Designing a small binder for an Aspergillus BTB domain protein

How do you cover an oily protein surface when charged side chains are scattered around it? That is the problem posed by this site on a BTB domain-containing protein from Aspergillus. Burying nonpolar groups is generally favorable, but a charge pulled out of water needs a partner. Every structure and outcome here comes from a computer prediction, and none has been tested experimentally.

The target sequence: MFASSDLHTLNIESPRSQYFLNPLFSDIILICDGQYFPAHRPIICLQSRYFARTIDQSLSYPEMNRTRPILLRHTPPYLLIRVLEFLYKGDYTVSSATILSAIDSGLLHENTAVTRTPNANIANAVDRDRLAIRYAACFHARVYAQAEYLVIESLHALAADRFSTALW

The starting binder, 85 residues long: MSDEERQGKSIIRLLLEFLKKNIKFNDPEKLKKKQKEIEEESGGDADEEVQDLFDLLFKLVKKAKEKFGGDASADELLKAFDEDE

Backbone model:
């Protein structure tokens, strides 16, 4: 089993990472809580059997546009962004700063109920650190559930490992 | 099934894998110690989501001891848990 640092380094520098949330050469749209996320079939289908199967089935209906958006009814935007981060970069980030930045960036719908717990009103560094400790294991558990739903085995394993580390 | 129910079953599988890999958390006393450490590090207030996580862990450890004498595999526990629902 290879070290996680080797995987992390490879994915930060890969050409694929520059297409994360980039509409250039995008060939599919993911819709999540009314938000539109440009994506690239070769990247998202490589590791997700859910996307591979869903896109393959859409090609069985020729009167429908081959670029038909995929509606993700069970994935909140803040978790979708972590999934896409992994698929494009090989890693996902979690911290109070990452959660707050994602909410403030406008890439997430302002009303992402799962992330609207008290963290949106945290005013000082101590409260942010307490929130990060509180949510670290639970956040990885939520990523684990999404990886299971989207059938992304490598993310599923990574999230399980990070859950164990955060909880211990 | 509902989204909440599906997510809940995924979390149960995660917790069972965690317990299987981490023998020190199969001991209720060590789990209680870790719960207190997290509460102290987060300022003494128990977050409802974290509290629910530990409540579920304690239930899984208790069920393992009752049905299998503490030596159950994660698959056996998951099957037993699903049957009790």
């Amino acid at each position: 089993m290879f070290a996680s640092s080797d995987l992390h380094t490879l994915n930060i520098e890969s050409p694929r990472s520059q297409y994360f949330l980039n509409p250039l050469f995008s060939d599919i749209i993911l819709i999540c809580d009314g938000q539109y996320f440009p994506a690239h079939r070769p990247i998202i289908c490589l590791q997700s059997r859910y996307f591979a199967r869903t896109i393959d089935q859409s090609l069985s209906y020729p009167e429908m546009n081959r670029t038909r958006p995929i509606l993700l009814r069970h994935t909140p935007p803040y978790l979708l962004i972590r999934v896409l981060e992994f698929l494009y970069k090989g890693d996902y980030t979690v911290s109070s700063a990452t959660i707050l930045s994602a909410i403030d960036s406008g890439l997430l719908h302002e009303n992402t109920a799962v992330t609207r717990t008290p963290n949106a009103n945290i005013a000082n560094a101590v409260d942010r650190d307490r929130l990060a400790i509180r949510y670290a294991a639970c956040f990885h558990a939520r990523v684990y559930a999404q990886a299971e739903y989207l059938v992304i085995e490598s993310l599923h394993a990574l999230a399980a490992d990070r859950f164990s580390t955060a909880l211990w | 099934m509902s989204d909440e129910e599906r997510q809940g079953k995924s979390i149960i599988r995660l917790l069972l894998e965690f317990l299987k890999k981490n023998i020190k958390f199969n001991d209720p006393e060590k789990l209680k110690k870790k719960q207190k450490e997290i509460e102290e590090e987060s300022g003494g207030d128990a977050d409802e989501e974290v509290q629910d996580l530990f409540d579920l862990l304690f239930k899984l450890v208790k069920k393992a001891k009752e049905k299998f004498g503490g030596d159950a595999s994660a698959d056996e526990l998951l099957k037993a848990f699903d049957e009790d629902e």

The binder's first helix lies along target A141, Y144, A145, E148 and F163, and its third meets target R134, C138, R142 and L167. Its second helix and the preceding loop reach target W168. All substitutions are in the binder, and each variant is built on and compared with the running best, initially this starting design.

1. Is predicted binding better after K34A and D47N? Binder K34, in helix 2, rests against target W168, while D47, in a loop, grazes target R134 and Y135. No, it's worse, and both are dropped. A34 still touches W168, and N47 brushes only Y135. The shorter side chain at 34 or the lost negative charge near R134 could be responsible, but this pairing can't separate them.

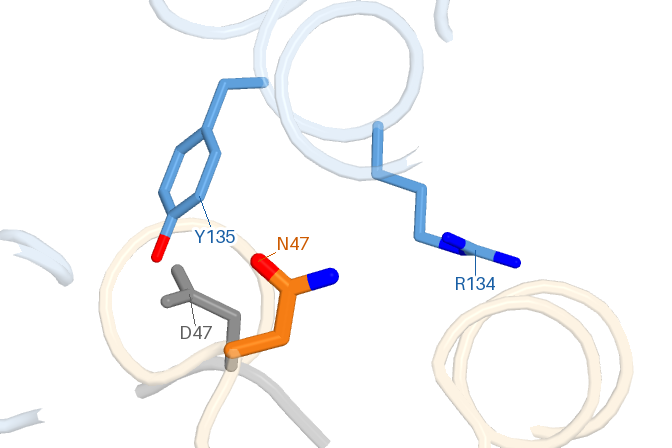
D47N beside target R134 and Y135, with the old side chain in gray, the new one in orange and target residues in blue. Throughout, dashed lines are the polar contacts of just the one model drawn; the text goes by what most predictions agree on, which may be fewer bonds.

2. Does V50S lose or gain affinity? Binder V50, in helix 3, sits against target R134. It loses a great deal of predicted affinity and is set aside. S50 hydrogen-bonds to the R134 backbone, and binder L53 picks up target C138. A hydroxyl that could equally bond with water is probably poor compensation for valine's nonpolar bulk.

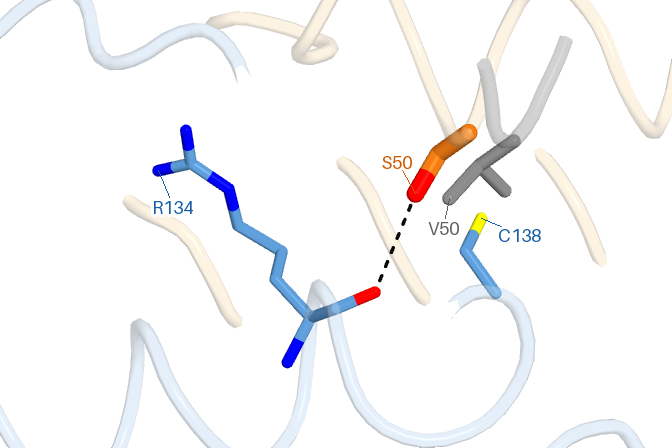
V50S with target R134 and C138.

3. Would D47P, which replaces the loop aspartate skimming target R134 and Y135, make the binder hold any differently? Yes, it is predicted to bind more strongly, and this becomes the running best. P47 settles against Y135. Proline's ring suits an aromatic neighbor, and it may also stiffen the loop leading into helix 3.

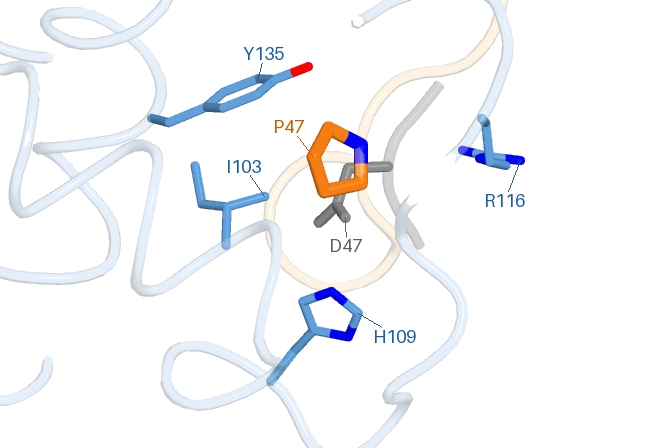
D47P near target I103, H109, R116 and Y135, with the old binder overlaid on the new pose.

4. Does I38A strengthen the binder's hold? Binder I38, in helix 2, has no lasting contact with the target. No, predicted binding gets weaker, so isoleucine stays. A38 makes no lasting contact either, leaving the result unexplained by the interface. Perhaps the larger side chain supports the binder's own fold.

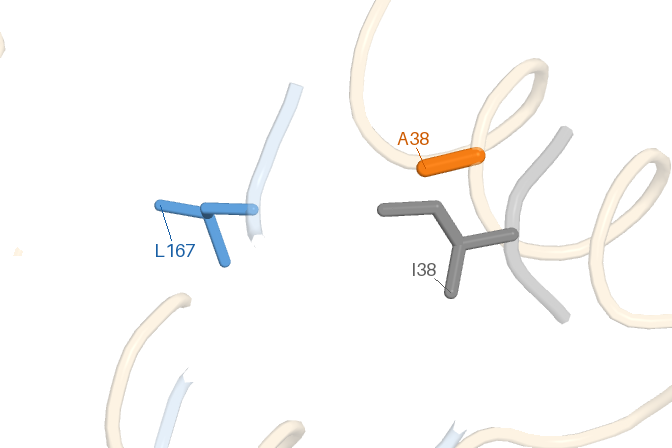
I38A near target L167, with the old binder overlaid on the new pose.

5. Is it true that a variant with K34Y and P47E binds more poorly? Binder K34 leans on target W168, and P47 on target Y135. Yes, far more poorly in the prediction, and neither is kept. The variant has no reliably modelled placement, so its contacts can't be read. Giving up the helpful proline plausibly hurts, though the tyrosine may contribute.

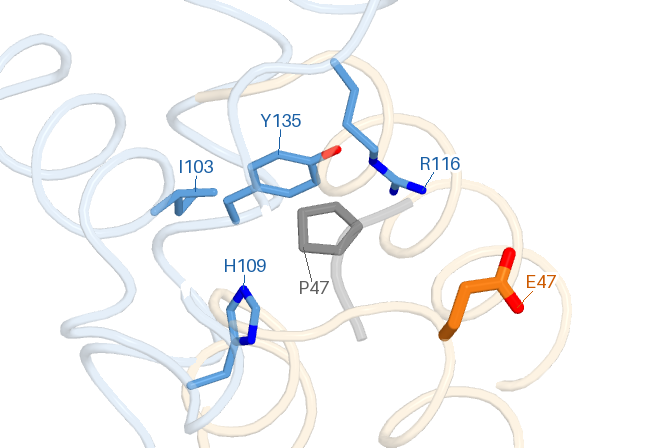
P47E near target I103, H109, R116 and Y135, with the variant overlaid on the earlier design's pose.

6. Is binding better after R6K and E49R? Binder R6, in helix 1, touches target Y149, while E49, in helix 3, touches target C138 and forms a salt bridge with R142. No, it is predicted to be much worse, and both are discarded. K6 loses hold of Y149. R49 hydrogen-bonds to the backbone of target L107 but brings a positive charge close to R142. Repulsion is a likely cost, with the lost tyrosine contact another candidate.

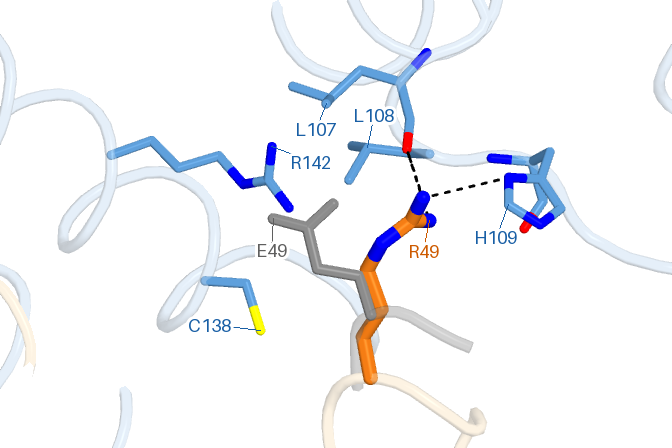
E49R among target L107, L108, H109, C138 and R142.

7. Does E49K alone lose or gain affinity, when it replaces that same glutamate beside target C138 and R142? It loses predicted affinity, so E49 remains. K49 touches target E110 and C138, but again puts like charges together at R142. Both reversals at this position point to a dislike of positive charge.

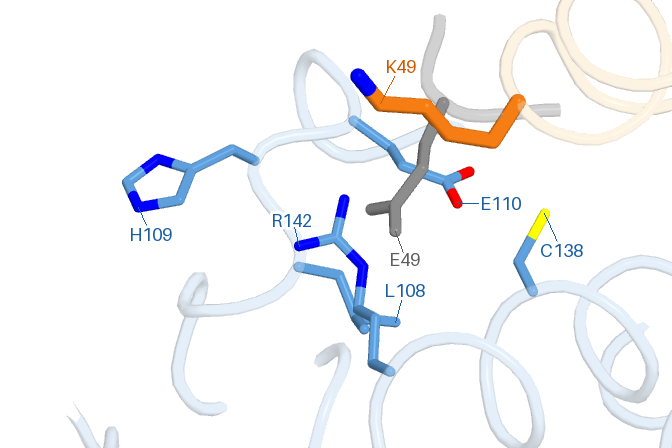
E49K among target L108, H109, E110, C138 and R142.

8. Would S10L change how the binder holds on? Binder S10, in helix 1, fits against target A145 and hydrogen-bonds to E148. Yes, modelled binding is weaker, and serine stays. L10 touches both residues but cannot make the hydrogen bond. Elsewhere, binder S42, V50 and L53 gain contacts while F18 loses target F163. Leucine probably leaves E148 less satisfied, and its bulk may nudge the helix.

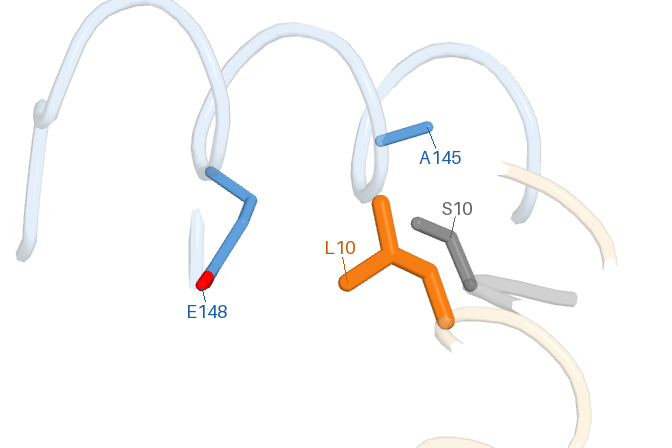
S10L against target A145 and E148.

9. Do E17D and F25R strengthen the hold? Binder E17, in helix 1, has no persistent target contact, and F25, in the following loop, lies against target W168. No, predicted binding gets much weaker, and neither carries forward. D17 gains a hydrogen bond to target Y144, R25 still touches W168, and binder S42 reaches target R134. The contacts don't explain the loss. Removing an aromatic ring could matter, as could aspartate's poor fit in helices.

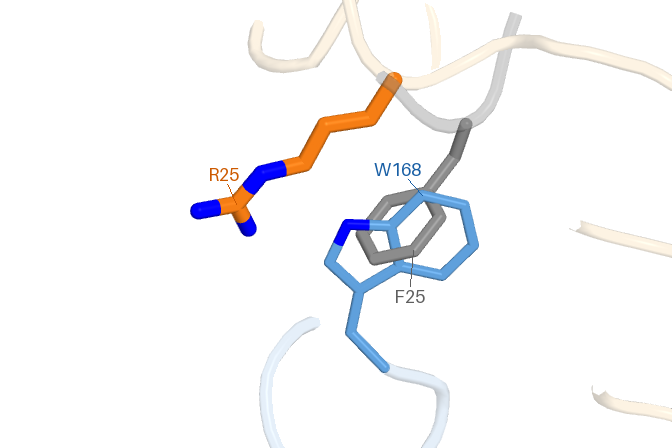
F25R beside target W168, with the old binder overlaid on the new pose.

10. Is it true that the D3S variant binds more poorly? Binder D3, early in helix 1, touches and hydrogen-bonds to target H74. No, predicted binding is comparable, and the running best is unchanged. S3 keeps the contact without the hydrogen bond, and binder Q7 now meets target A145. That bond seems to be worth little.

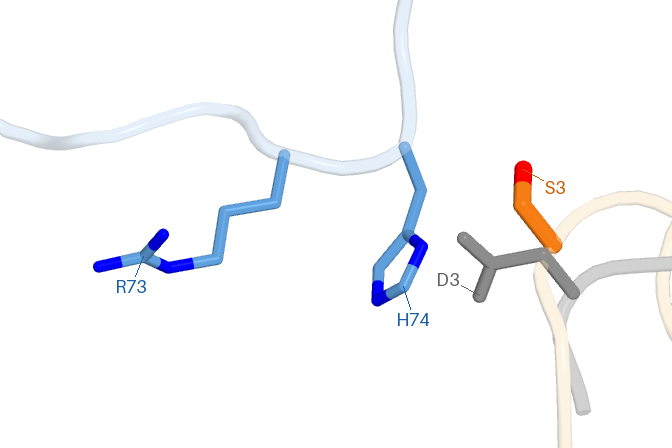
D3S near target R73 and H74.

11. Is binding better after F18I? Binder F18, in helix 1, spans target F163, S164, L167 and W168. No, it is about the same in the prediction, so F18 is retained. I18 reaches only F163 and S164. Meanwhile binder S42 hydrogen-bonds to target R134, V50 and L53 gain contacts, and E49 loses its salt bridge. These changes may cancel out, or a smaller nonpolar side chain may simply suffice.

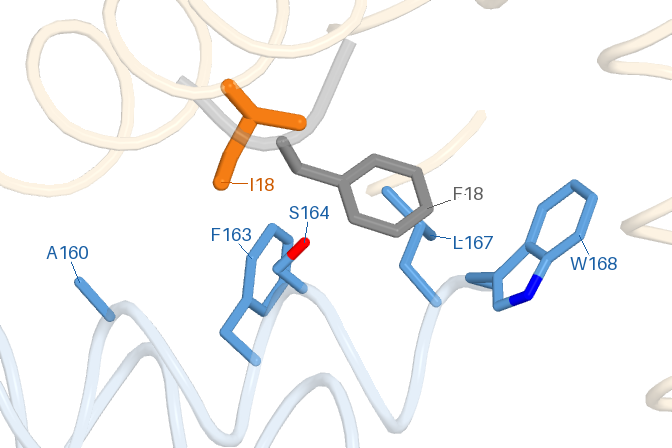
F18I among target A160, F163, S164, L167 and W168.

12. Does L14M lose or gain affinity? Binder L14, in helix 1, nestles among target A141, Y144, A160 and F163. It loses predicted affinity and is not kept. M14 no longer reaches A160 but retains the rest. Methionine is also nonpolar, so the likely issue is shape, with its flexible, unbranched chain fitting less snugly.

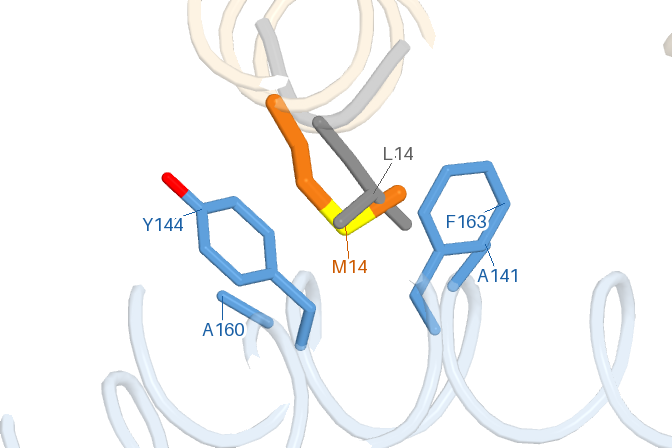
L14M among target A141, Y144, A160 and F163.

13. Would L14M together with K34T bind any differently from the running best? Binder L14 fills that same nonpolar patch, and K34 contacts target W168. Yes, predicted binding is far weaker, and both are dropped. No trustworthy bound arrangement emerges. Since L14M alone costs less, K34T appears to add harm, perhaps because threonine is short and less comfortable in a helix.

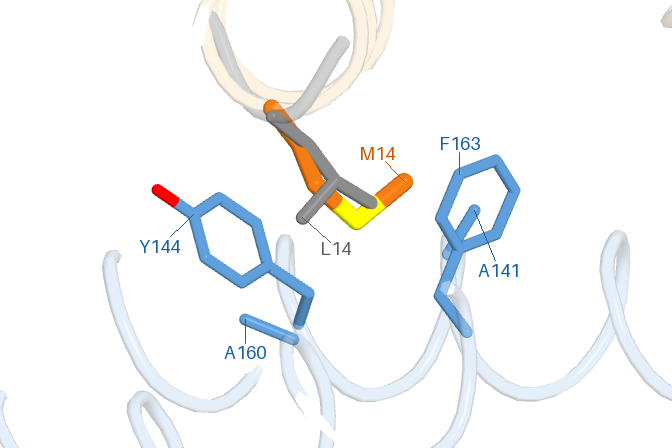
L14M, from the variant that includes K34T, with target A141, Y144, A160 and F163.

14. Do E48I and F54R, both in helix 3, strengthen the hold? Binder E48 skims target H109 and N111, and F54 presses against target L167. No, modelled binding gets much weaker, and the running best stands. The binder shifts position, I48 finds no steady partner, and E49 loses its salt bridge. R54 hydrogen-bonds to the L167 backbone. Putting a charge into a nonpolar contact is a plausible cause, but neither substitution is tried alone.

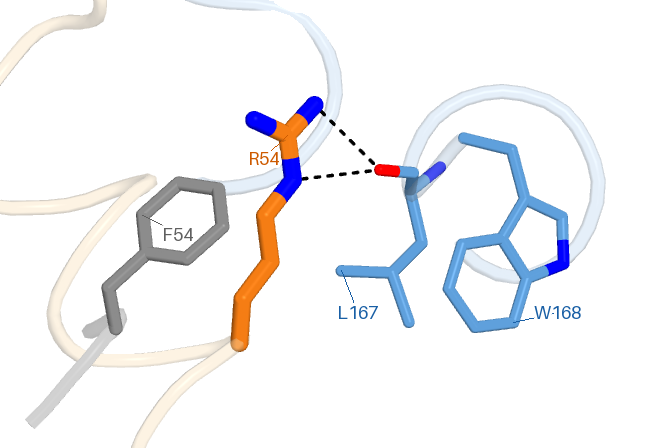
F54R beside target L167 and W168.

15. Is it true that a variant with D3E and E48K binds more poorly? Binder D3 hydrogen-bonds to target H74, and E48 lightly brushes target H109 and N111. No, it is predicted to bind more strongly, and both join the running best. E3 touches H74 without the hydrogen bond, and K48 only grazes H109. Binder E49 exchanges its R142 salt bridge for a hydrogen bond to H109, S42 hydrogen-bonds to target R134, and L53 reaches target A137. The benefit may come from this resettling, and neither substitution can claim it alone.

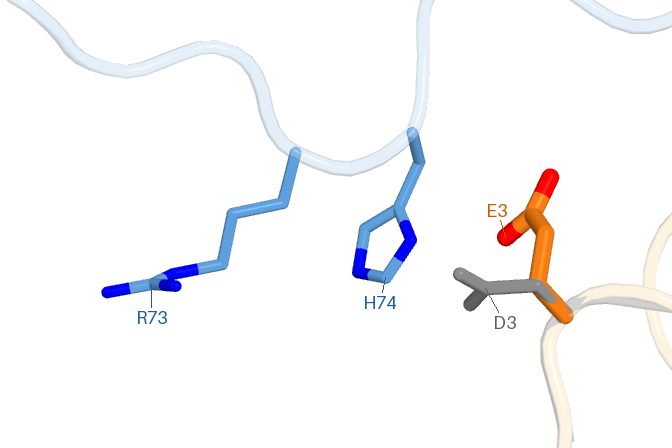
D3E near target R73 and H74.

16. Is binding better after L14V, which shortens the leucine lying among target A141, Y144, A160 and F163? No, it is predicted to be worse, and leucine stays. V14 keeps the same partners, and binder R13 and E17 even gain contacts with Y144, so the contacts alone don't account for it. As with methionine, shape is the likely issue: valine fills less space, and it also favors helices less.

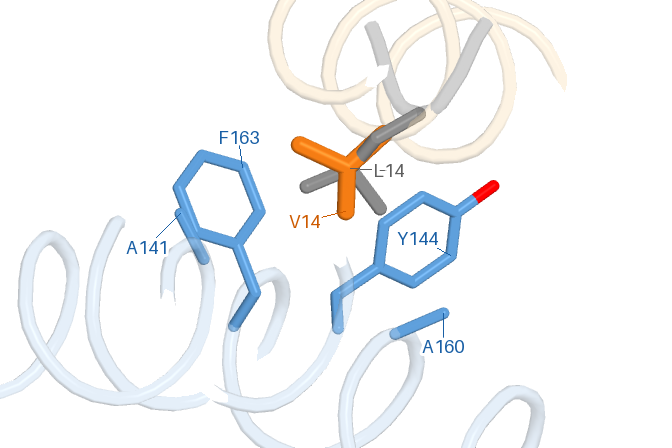
L14V among target A141, Y144, A160 and F163.

17. Does a variant with K24L and K34R lose or gain affinity? In the running best, binder loop residue K24 has no steady target contact, and K34 lies against target L167. It gains predicted affinity, and both are kept. L24 and R34 each meet target W168, and R34 hydrogen-bonds to the L167 backbone. Binder F18 and K30 also close in on W168, while S42 loses its bond to R134. Better enclosure of the tryptophan probably helps, though the two substitutions' shares are unknown.

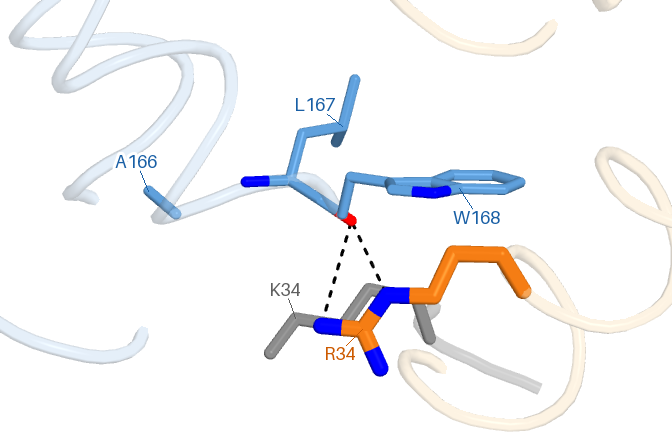
K34R with target A166, L167 and W168.

That variant is the overall best, carrying D3E, K24L, K34R, D47P and E48K. Its interface is confidently modelled, and it is predicted to bind far better than the start.

The final sequence: MSEEERQGKSIIRLLLEFLKKNILFNDPEKLKKRQKEIEEESGGDAPKEVQDLFDLLFKLVKKAKEKFGGDASADELLKAFDEDE

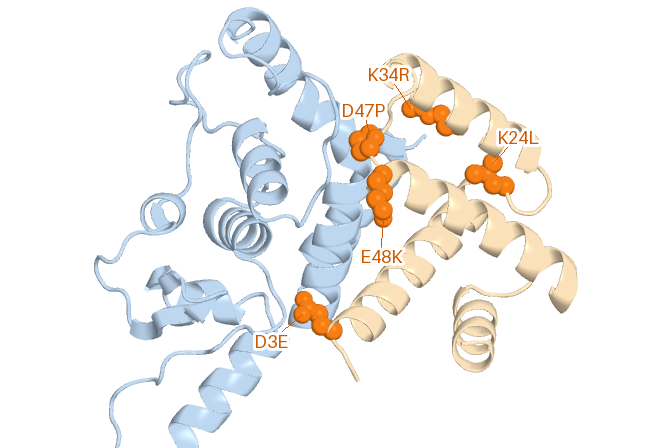
The whole final complex, with the target pale blue, the binder pale orange and side chains that differ from the start as orange spheres.

So what does this target want? The predictions favor a well-fitted nonpolar center, with binder L14 among target A141, Y144, A160 and F163, supported by L15, F18, L53 and F54. Leucine beats methionine and valine at 14, while 18 accepts isoleucine too. At one edge, they favor surrounding target W168 with binder L24 and a long, positive side chain at 34. At the other, they favor proline at 47 against target Y135.

Among polar residues, the predictions favor binder S10 beside target E148, which also pairs with binder R13. They favor glutamate at 49, although its salt bridge to target R142 appears dispensable. Position 3 looks tolerant.

They argue against positive charge at binder position 49, leucine at 10, serine at 50, and trimming I38, even though it has no steady target contact. Arginine at 25 or 54 is also suspect, but is only tried alongside other substitutions. Above all, a new hydrogen bond alone is no reason to expect tighter binding, as several variants gain one and still fare much worse.